The target is a helix-turn-helix transcriptional regulator from Streptomyces.

Target sequence: MSPSLLSQRDAAAVCGVSRSTIRRRRDAGRFPNAVQDGVLGWLIPEDDLRAAGLQLSRSAVPAGRIEAD

Starting nanobody, numbered sequentially along the chain: QVQLQESGGGLVQAGGSLRLSCAASGRTSSTFAMGWFRQAPGKEREFVAAILLSYGSTYDADSVKGRFAISRDNAKNTVYLQMNSLKPEDTAVYYCAAADVSRITGNSDGFGYWGQGTQVTVSS

Folding the sequences together gives this model.
């Protein structure tokens, strides 16, 4: 359902690296399809993270605010 | 097209709580975030909170941090805004919004689908 765009915070958590590492790699052009949203800030596609050689783990993301049905 | 329907607004005393709901329907496959905005009379609409639907991470405006919490159901079609410790300055029409990938590539703001709004009034 949802497109796989991650904030820099989420990208760091999913990839197991620091937020500053994500920012530096974005600044260096490693995420060519990253976009800057006026409300949410930088958003990075999962595919760009994988193409940059980062391993993604959904279980590493802090739980969002998900309520049980 | 995505349709959004808010509910849960009303009149509440300062210090009280309300929970807003927003149900999304229609074509939601390119929606990457849902959120809440508010507009008080005579003011510009302002961001309140958002949730990124893929991983569930949340973002809050500084003015509501620690008092409001956005969440979603497991089906990812409904988001909630839990509003605690309400103040008279929280009085506004609250709008649910959905952010879509197609709109972010065409401008700097992906939030392009909006509900009709629900009134929240906080009396002192």

All structures and binding effects described here are computed predictions, and none has been measured.

## Mutant 1: L52R

L52R, in the nanobody's CDR2, is predicted to impair binding. Leu52 only grazes the target's Leu5, Ser7, Asp10 and Leu40. The arginine mutant cannot be placed reliably on the target, so its contacts are unknown. A long, charged side chain may fit poorly beside these leucines, even with Asp10 nearby. The starting nanobody remains the working design.

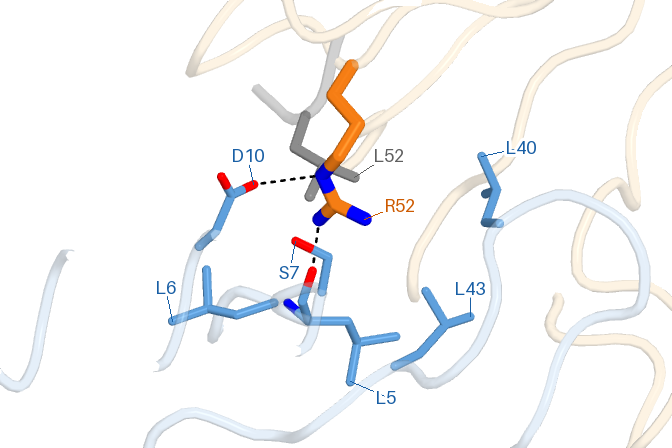
L52R, with the old side chain in gray, the new one in orange, and target residues including Leu5, Ser7, Asp10 and Leu40 in blue. Throughout, dashed lines are the polar contacts of just the one model drawn; the text counts only contacts that most of the models share.

## Mutant 2: V101I

With V101I in CDR3, the modelled interface improves. Val101 rests against the target's Pro3; isoleucine keeps that contact and also reaches Leu5, probably filling more of this nonpolar patch. In CDR2, Ser54 and Thr58 gain hydrogen bonds to the target backbone at Leu5 and Gly64, respectively, and Ser57 meets the target's Ile66. V101I is carried forward.

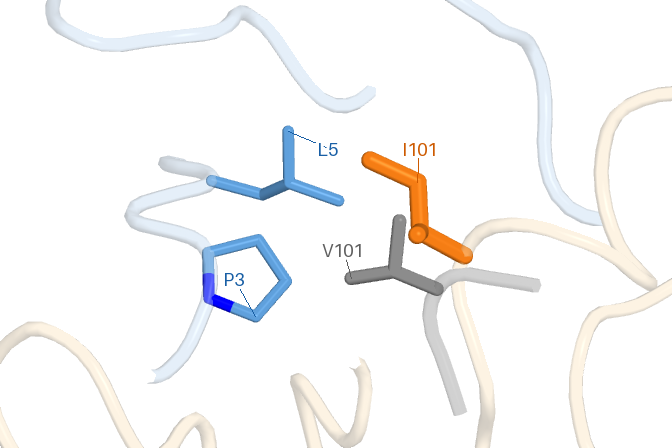
V101I beside the target's Pro3 and Leu5.

## Mutant 3: L52F

The L52F mutant is expected to be a weaker binder. In the working design, Leu52 lies against the target's Leu43, and phenylalanine adds contacts with Ser7 and Leu40. However, nearby Ser54 loses its hydrogen bond to target Leu5, and Ser57 and Thr58 lose their contacts with target Ile66. The ring may gain packing at the expense of the rest of CDR2. Leucine stays.

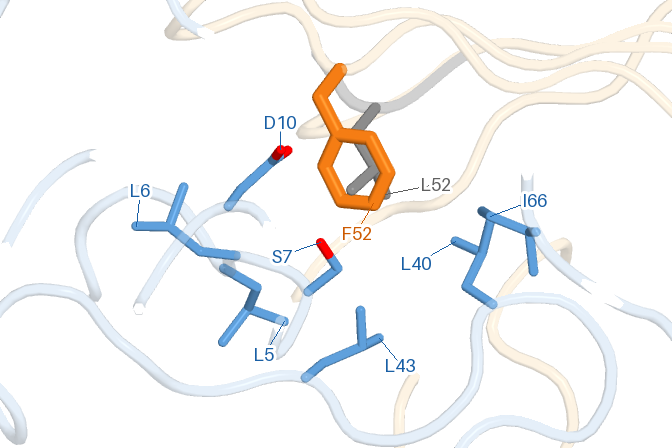
L52F among target residues including Ser7, Leu40 and Leu43.

## Mutant 4: S57I

S57I, also in CDR2, is predicted to impair binding severely. Ser57 hydrogen-bonds to Asp10 on a target helix and sits against the target's Ile66. The mutant yields no dependable model of the complex. Isoleucine lacks the hydroxyl for that bond, and its branched bulk may also crowd the site, so serine is kept.

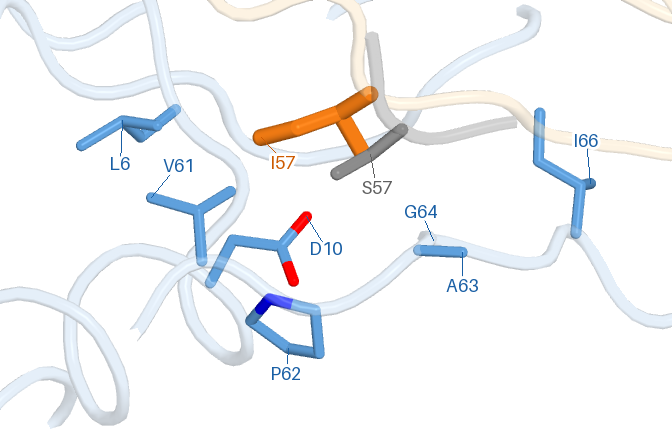
S57I with nearby target residues, including Asp10, Gly64 and Ile66.

## Mutant 5: F111Y

The modelled interface deteriorates sharply with F111Y in CDR3. Phe111 presses against the target's Val39 and Leu40, whereas tyrosine only brushes Asp37 and Leu40. CDR2 contacts also rearrange, with Ser54 losing its bond to target Leu5. The added hydroxyl probably suits this hydrophobic spot poorly, since burying a polar group without a partner is costly. The substitution is dropped.

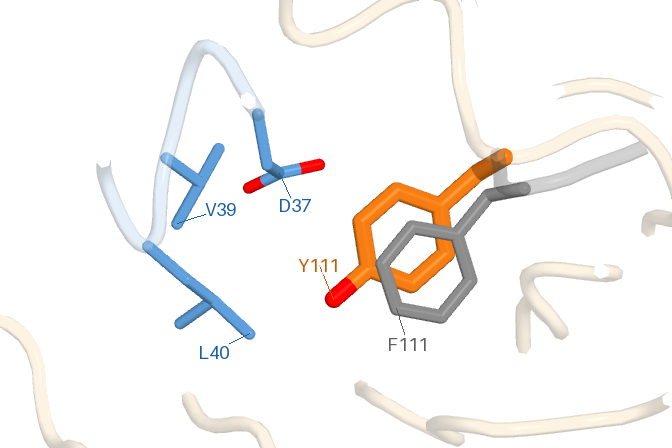
F111Y beside the target's Asp37, Val39 and Leu40.

## Mutant 6: D109H

D109H, in CDR3, is predicted to impair binding. Asp109 contacts the target's Gly38 and Val39 and lies near the like-charged Asp37. Histidine preserves the packing and removes the apparent repulsion, so the local contacts do not explain the result. Changes in CDR2 may contribute: although some contacts form there, Leu52 parts from target Leu43 and Ser57 from target Ile66. Aspartate is retained.

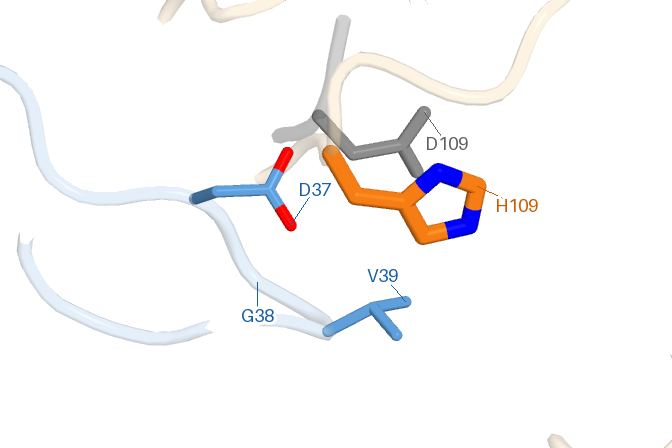
D109H next to the target's Asp37, Gly38 and Val39.

## Mutant 7: T31I

T31I, in CDR1, leaves predicted binding about the same. Thr31 has only glancing contact with the target's Ser2 and Pro3. Ile31 hydrogen-bonds to Ser2, but through its backbone, which suggests that the side chain itself contributes little at this edge of the interface. The working design keeps threonine.

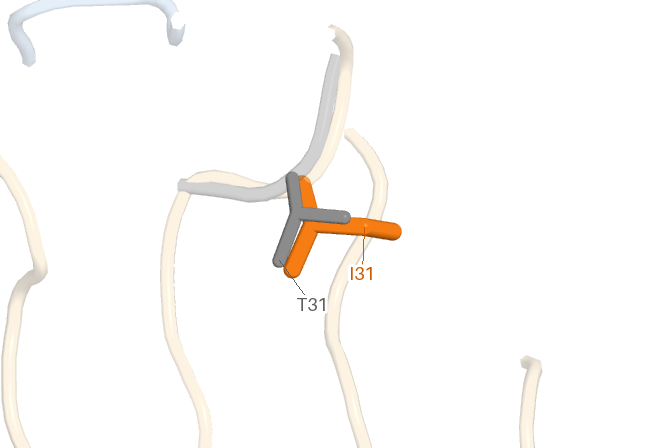
T31I, with no target residue close enough to be drawn.

## Mutant 8: S108T

The CDR3 substitution S108T is expected to give a weaker binder. Serine and threonine make the same main-chain hydrogen bond with the target's Gly38, leaving no clear local cause. Farther away, the nanobody's Tyr59 gains contacts with target Ser7 and Arg9, while Ser54, Ser57 and Thr58 lose those that appeared with V101I. Ser108 stays.

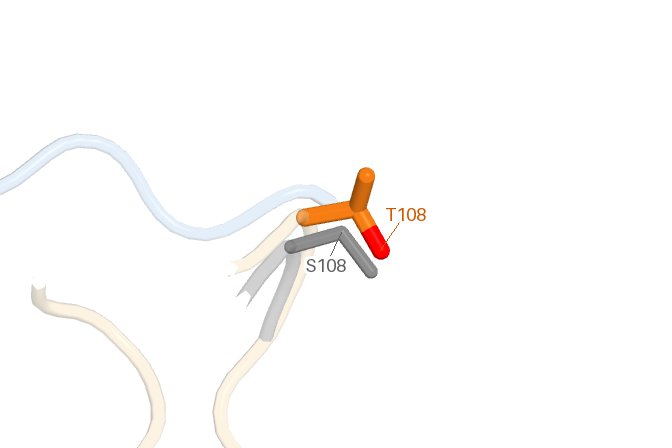
S108T, with no target residue within drawing distance.

## Mutant 9: Y55M

Y55M, in CDR2, is predicted to improve binding. Tyr55 lies against the target's Leu6, Val14, Arg58 and Val61 and hydrogen-bonds to Glu46. Methionine gives up Arg58 and Glu46, keeps the hydrophobic partners and adds contact with Asp10. Nearby, the nanobody's Ser57 gains a hydrogen bond to the backbone of target Gly64. A flexible nonpolar chain may fit this patch better than a rigid ring, enough to outweigh the lost bond. Y55M joins V101I in the working design.

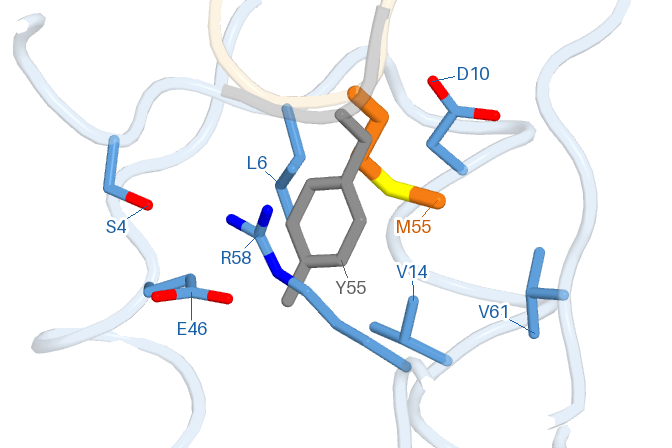
Y55M among target residues including Leu6, Asp10, Val14, Glu46 and Val61.

## Mutant 10: S30L

With S30L in CDR1, the modelled interface deteriorates. Leucine, like serine, only skims the target's Pro3, so its larger nonpolar surface apparently finds little to cover. Elsewhere, Ser57 loses its bond to target Gly64, and Ile104 in CDR3 loses contact with target Asp37. The substitution is not kept.

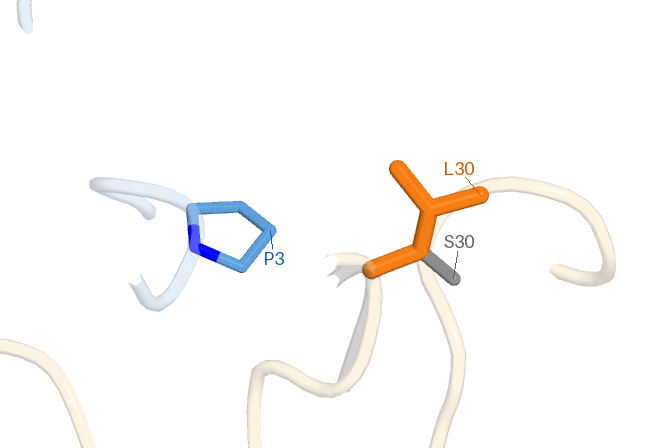
S30L near the target's Pro3.

## Mutant 11: I101H

The I101H mutant is expected to be a much weaker binder. Histidine retains isoleucine's contacts with the target's Pro3 and Leu5, adds Ser2, and hydrogen-bonds to the Pro3 backbone. Yet the nanobody shifts on the target: its Phe32 leaves Pro3, and its Ser54 loses contact with target Ser4 and Leu5. Accommodating the polar ring seems to pull other residues out of position. Ile101 remains.

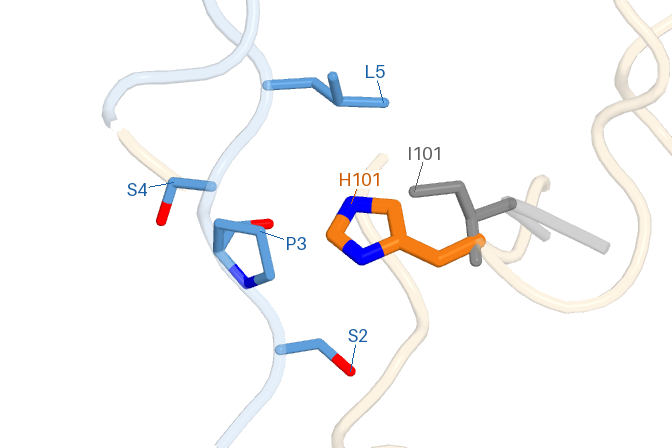
I101H alongside the target's Ser2, Pro3, Ser4 and Leu5.

## Mutant 12: A50M

A50M, at the start of CDR2, is predicted to impair binding greatly. Ala50 sits just within reach of the target's Leu40, and with methionine no trustworthy binding arrangement emerges. There may be too little room for a long side chain, so a light contact need not signal a cavity to fill. Alanine is kept.

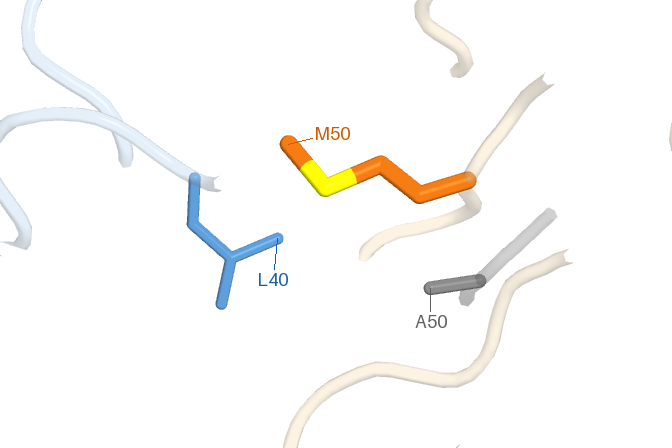
A50M beside the target's Leu40.

## Mutant 13: S30P

The modelled interface deteriorates markedly with S30P. Both serine and proline make only marginal contact with the target's Pro3. The losses appear in CDR2, where Ser57 and Thr58 no longer bond to target Gly64 and Ser57 separates from target Ile66. Proline restricts the backbone and may reshape CDR1; since leucine is also unfavorable, this position may suit a small polar residue. Ser30 stays.

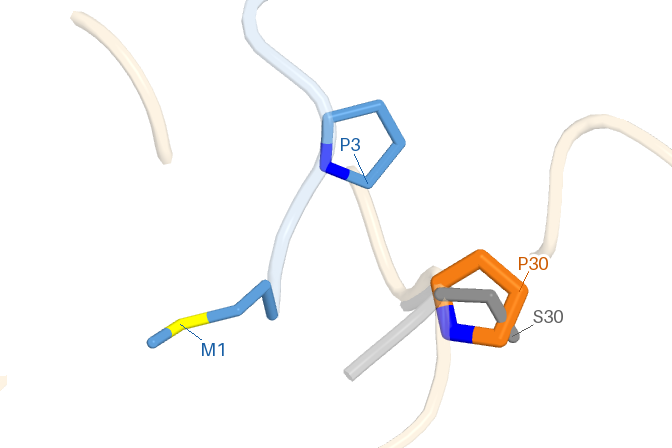
S30P near the target's Met1 and Pro3.

## Mutant 14: F32Y

F32Y, in CDR1, is expected to give a stronger binder. Phe32 contacts the target's Pro3, Leu5 and Leu43. Tyrosine gives up Pro3 but stays against the leucines and forms a hydrogen bond to Asp37 on a target strand. The gain probably comes from a ring that keeps its hydrophobic seat while its hydroxyl reaches a polar partner. F32Y enters the working design.

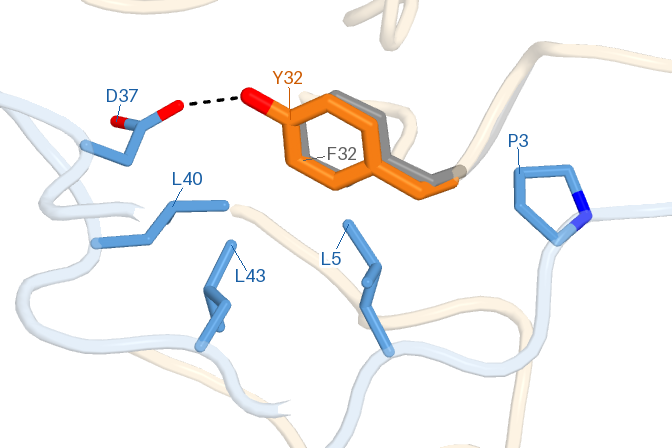
F32Y with target residues including Pro3, Leu5, Asp37 and Leu43.

## Mutant 15: T31I

Repeated in a working design that now carries Tyr32 and Met55, T31I leaves the modelled interface essentially as good as before. Threonine's faint contact with the target's Ser2 and Pro3 again gives way to a backbone hydrogen bond to Ser2. The position appears to tolerate either side chain, and Thr31 is retained.

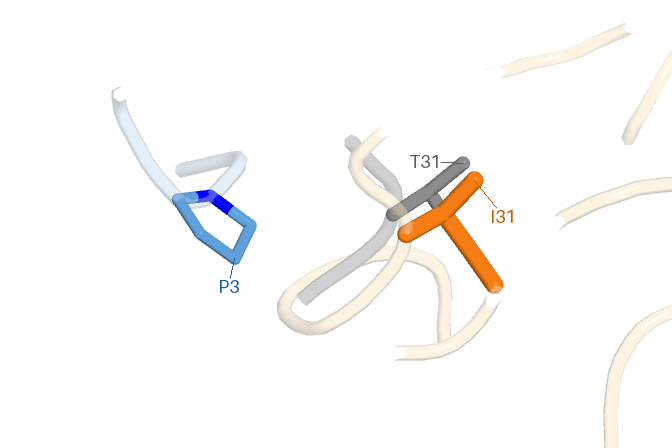
T31I near the target's Pro3.

## Mutant 16: F111Y

In this updated background, F111Y is again predicted to impair binding severely. Tyrosine keeps phenylalanine's contact with the target's Val39 but loses Leu40. Despite some new contacts from the nanobody's Tyr32 and Tyr59, Met55 parts from target Val61, and Ser57 from target Gly64 and Ile66. The contrast with F32Y suggests that an added hydroxyl helps where it finds a hydrogen-bond partner, which Tyr111 lacks in both backgrounds. Phe111 stays.

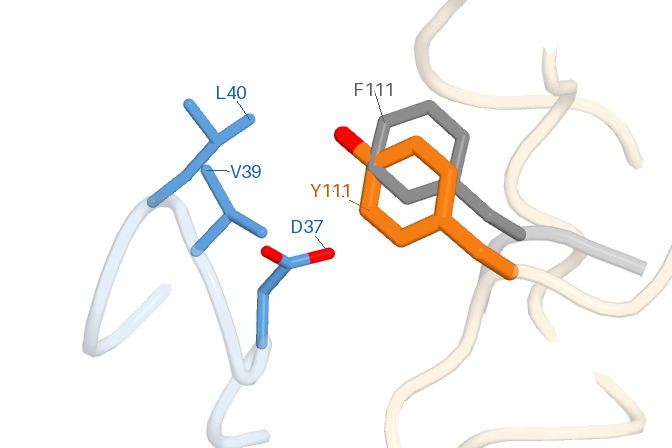
F111Y with the target's Asp37, Val39 and Leu40.

## The resulting design

The best design overall is F32Y+Y55M+V101I. It is predicted to bind far better than the starting nanobody, although its interface is modelled with only moderate confidence.

Final sequence: QVQLQESGGGLVQAGGSLRLSCAASGRTSSTYAMGWFRQAPGKEREFVAAILLSMGSTYDADSVKGRFAISRDNAKNTVYLQMNSLKPEDTAVYYCAAADISRITGNSDGFGYWGQGTQVTVSS

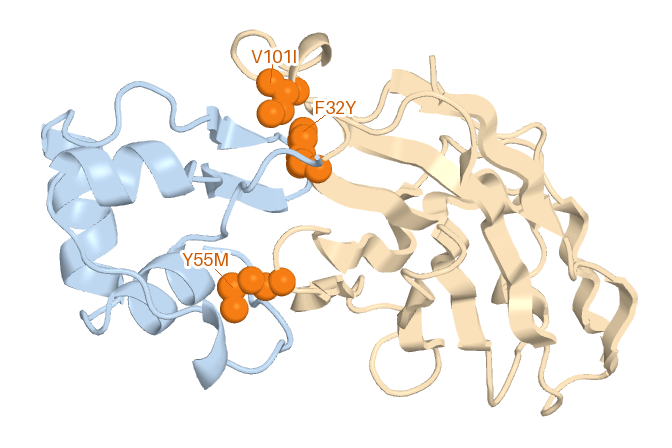
The whole final complex, with the target in pale blue, the nanobody in pale orange, and the side chains of F32Y+Y55M+V101I as orange spheres.

## What the target wants from a binder

The predictions favor hydrophobic side chains matched in shape to the target's nonpolar patches. Isoleucine at binder position 101 covers the target's Pro3 and Leu5, and methionine at 55 fits against its Leu6, Val14 and Val61. Phenylalanine at 111 covers target Val39 and Leu40, with the framework's Phe37 and Phe47 also meeting Val39. At position 32, tyrosine combines packing against target Leu5 and Leu43 with a hydrogen bond to Asp37.

They also favor preserving the polar contacts of CDR2: Ser54 with the backbone of target Leu5, Ser57 with target Asp10 and Gly64, and the Thr58 backbone with target Gly64 and Ile66. Many unfavorable substitutions disturb these contacts, even from other loops.

The models disfavor the larger residues tried at binder positions 50, 52 and 57, histidine at 101, tyrosine at 111, and leucine or proline at 30. Ser108 and Asp109 fare better than their replacements, for reasons the local contacts leave unclear. Throughout, a new contact tends to improve predicted binding only when the rest of the interface stays in place.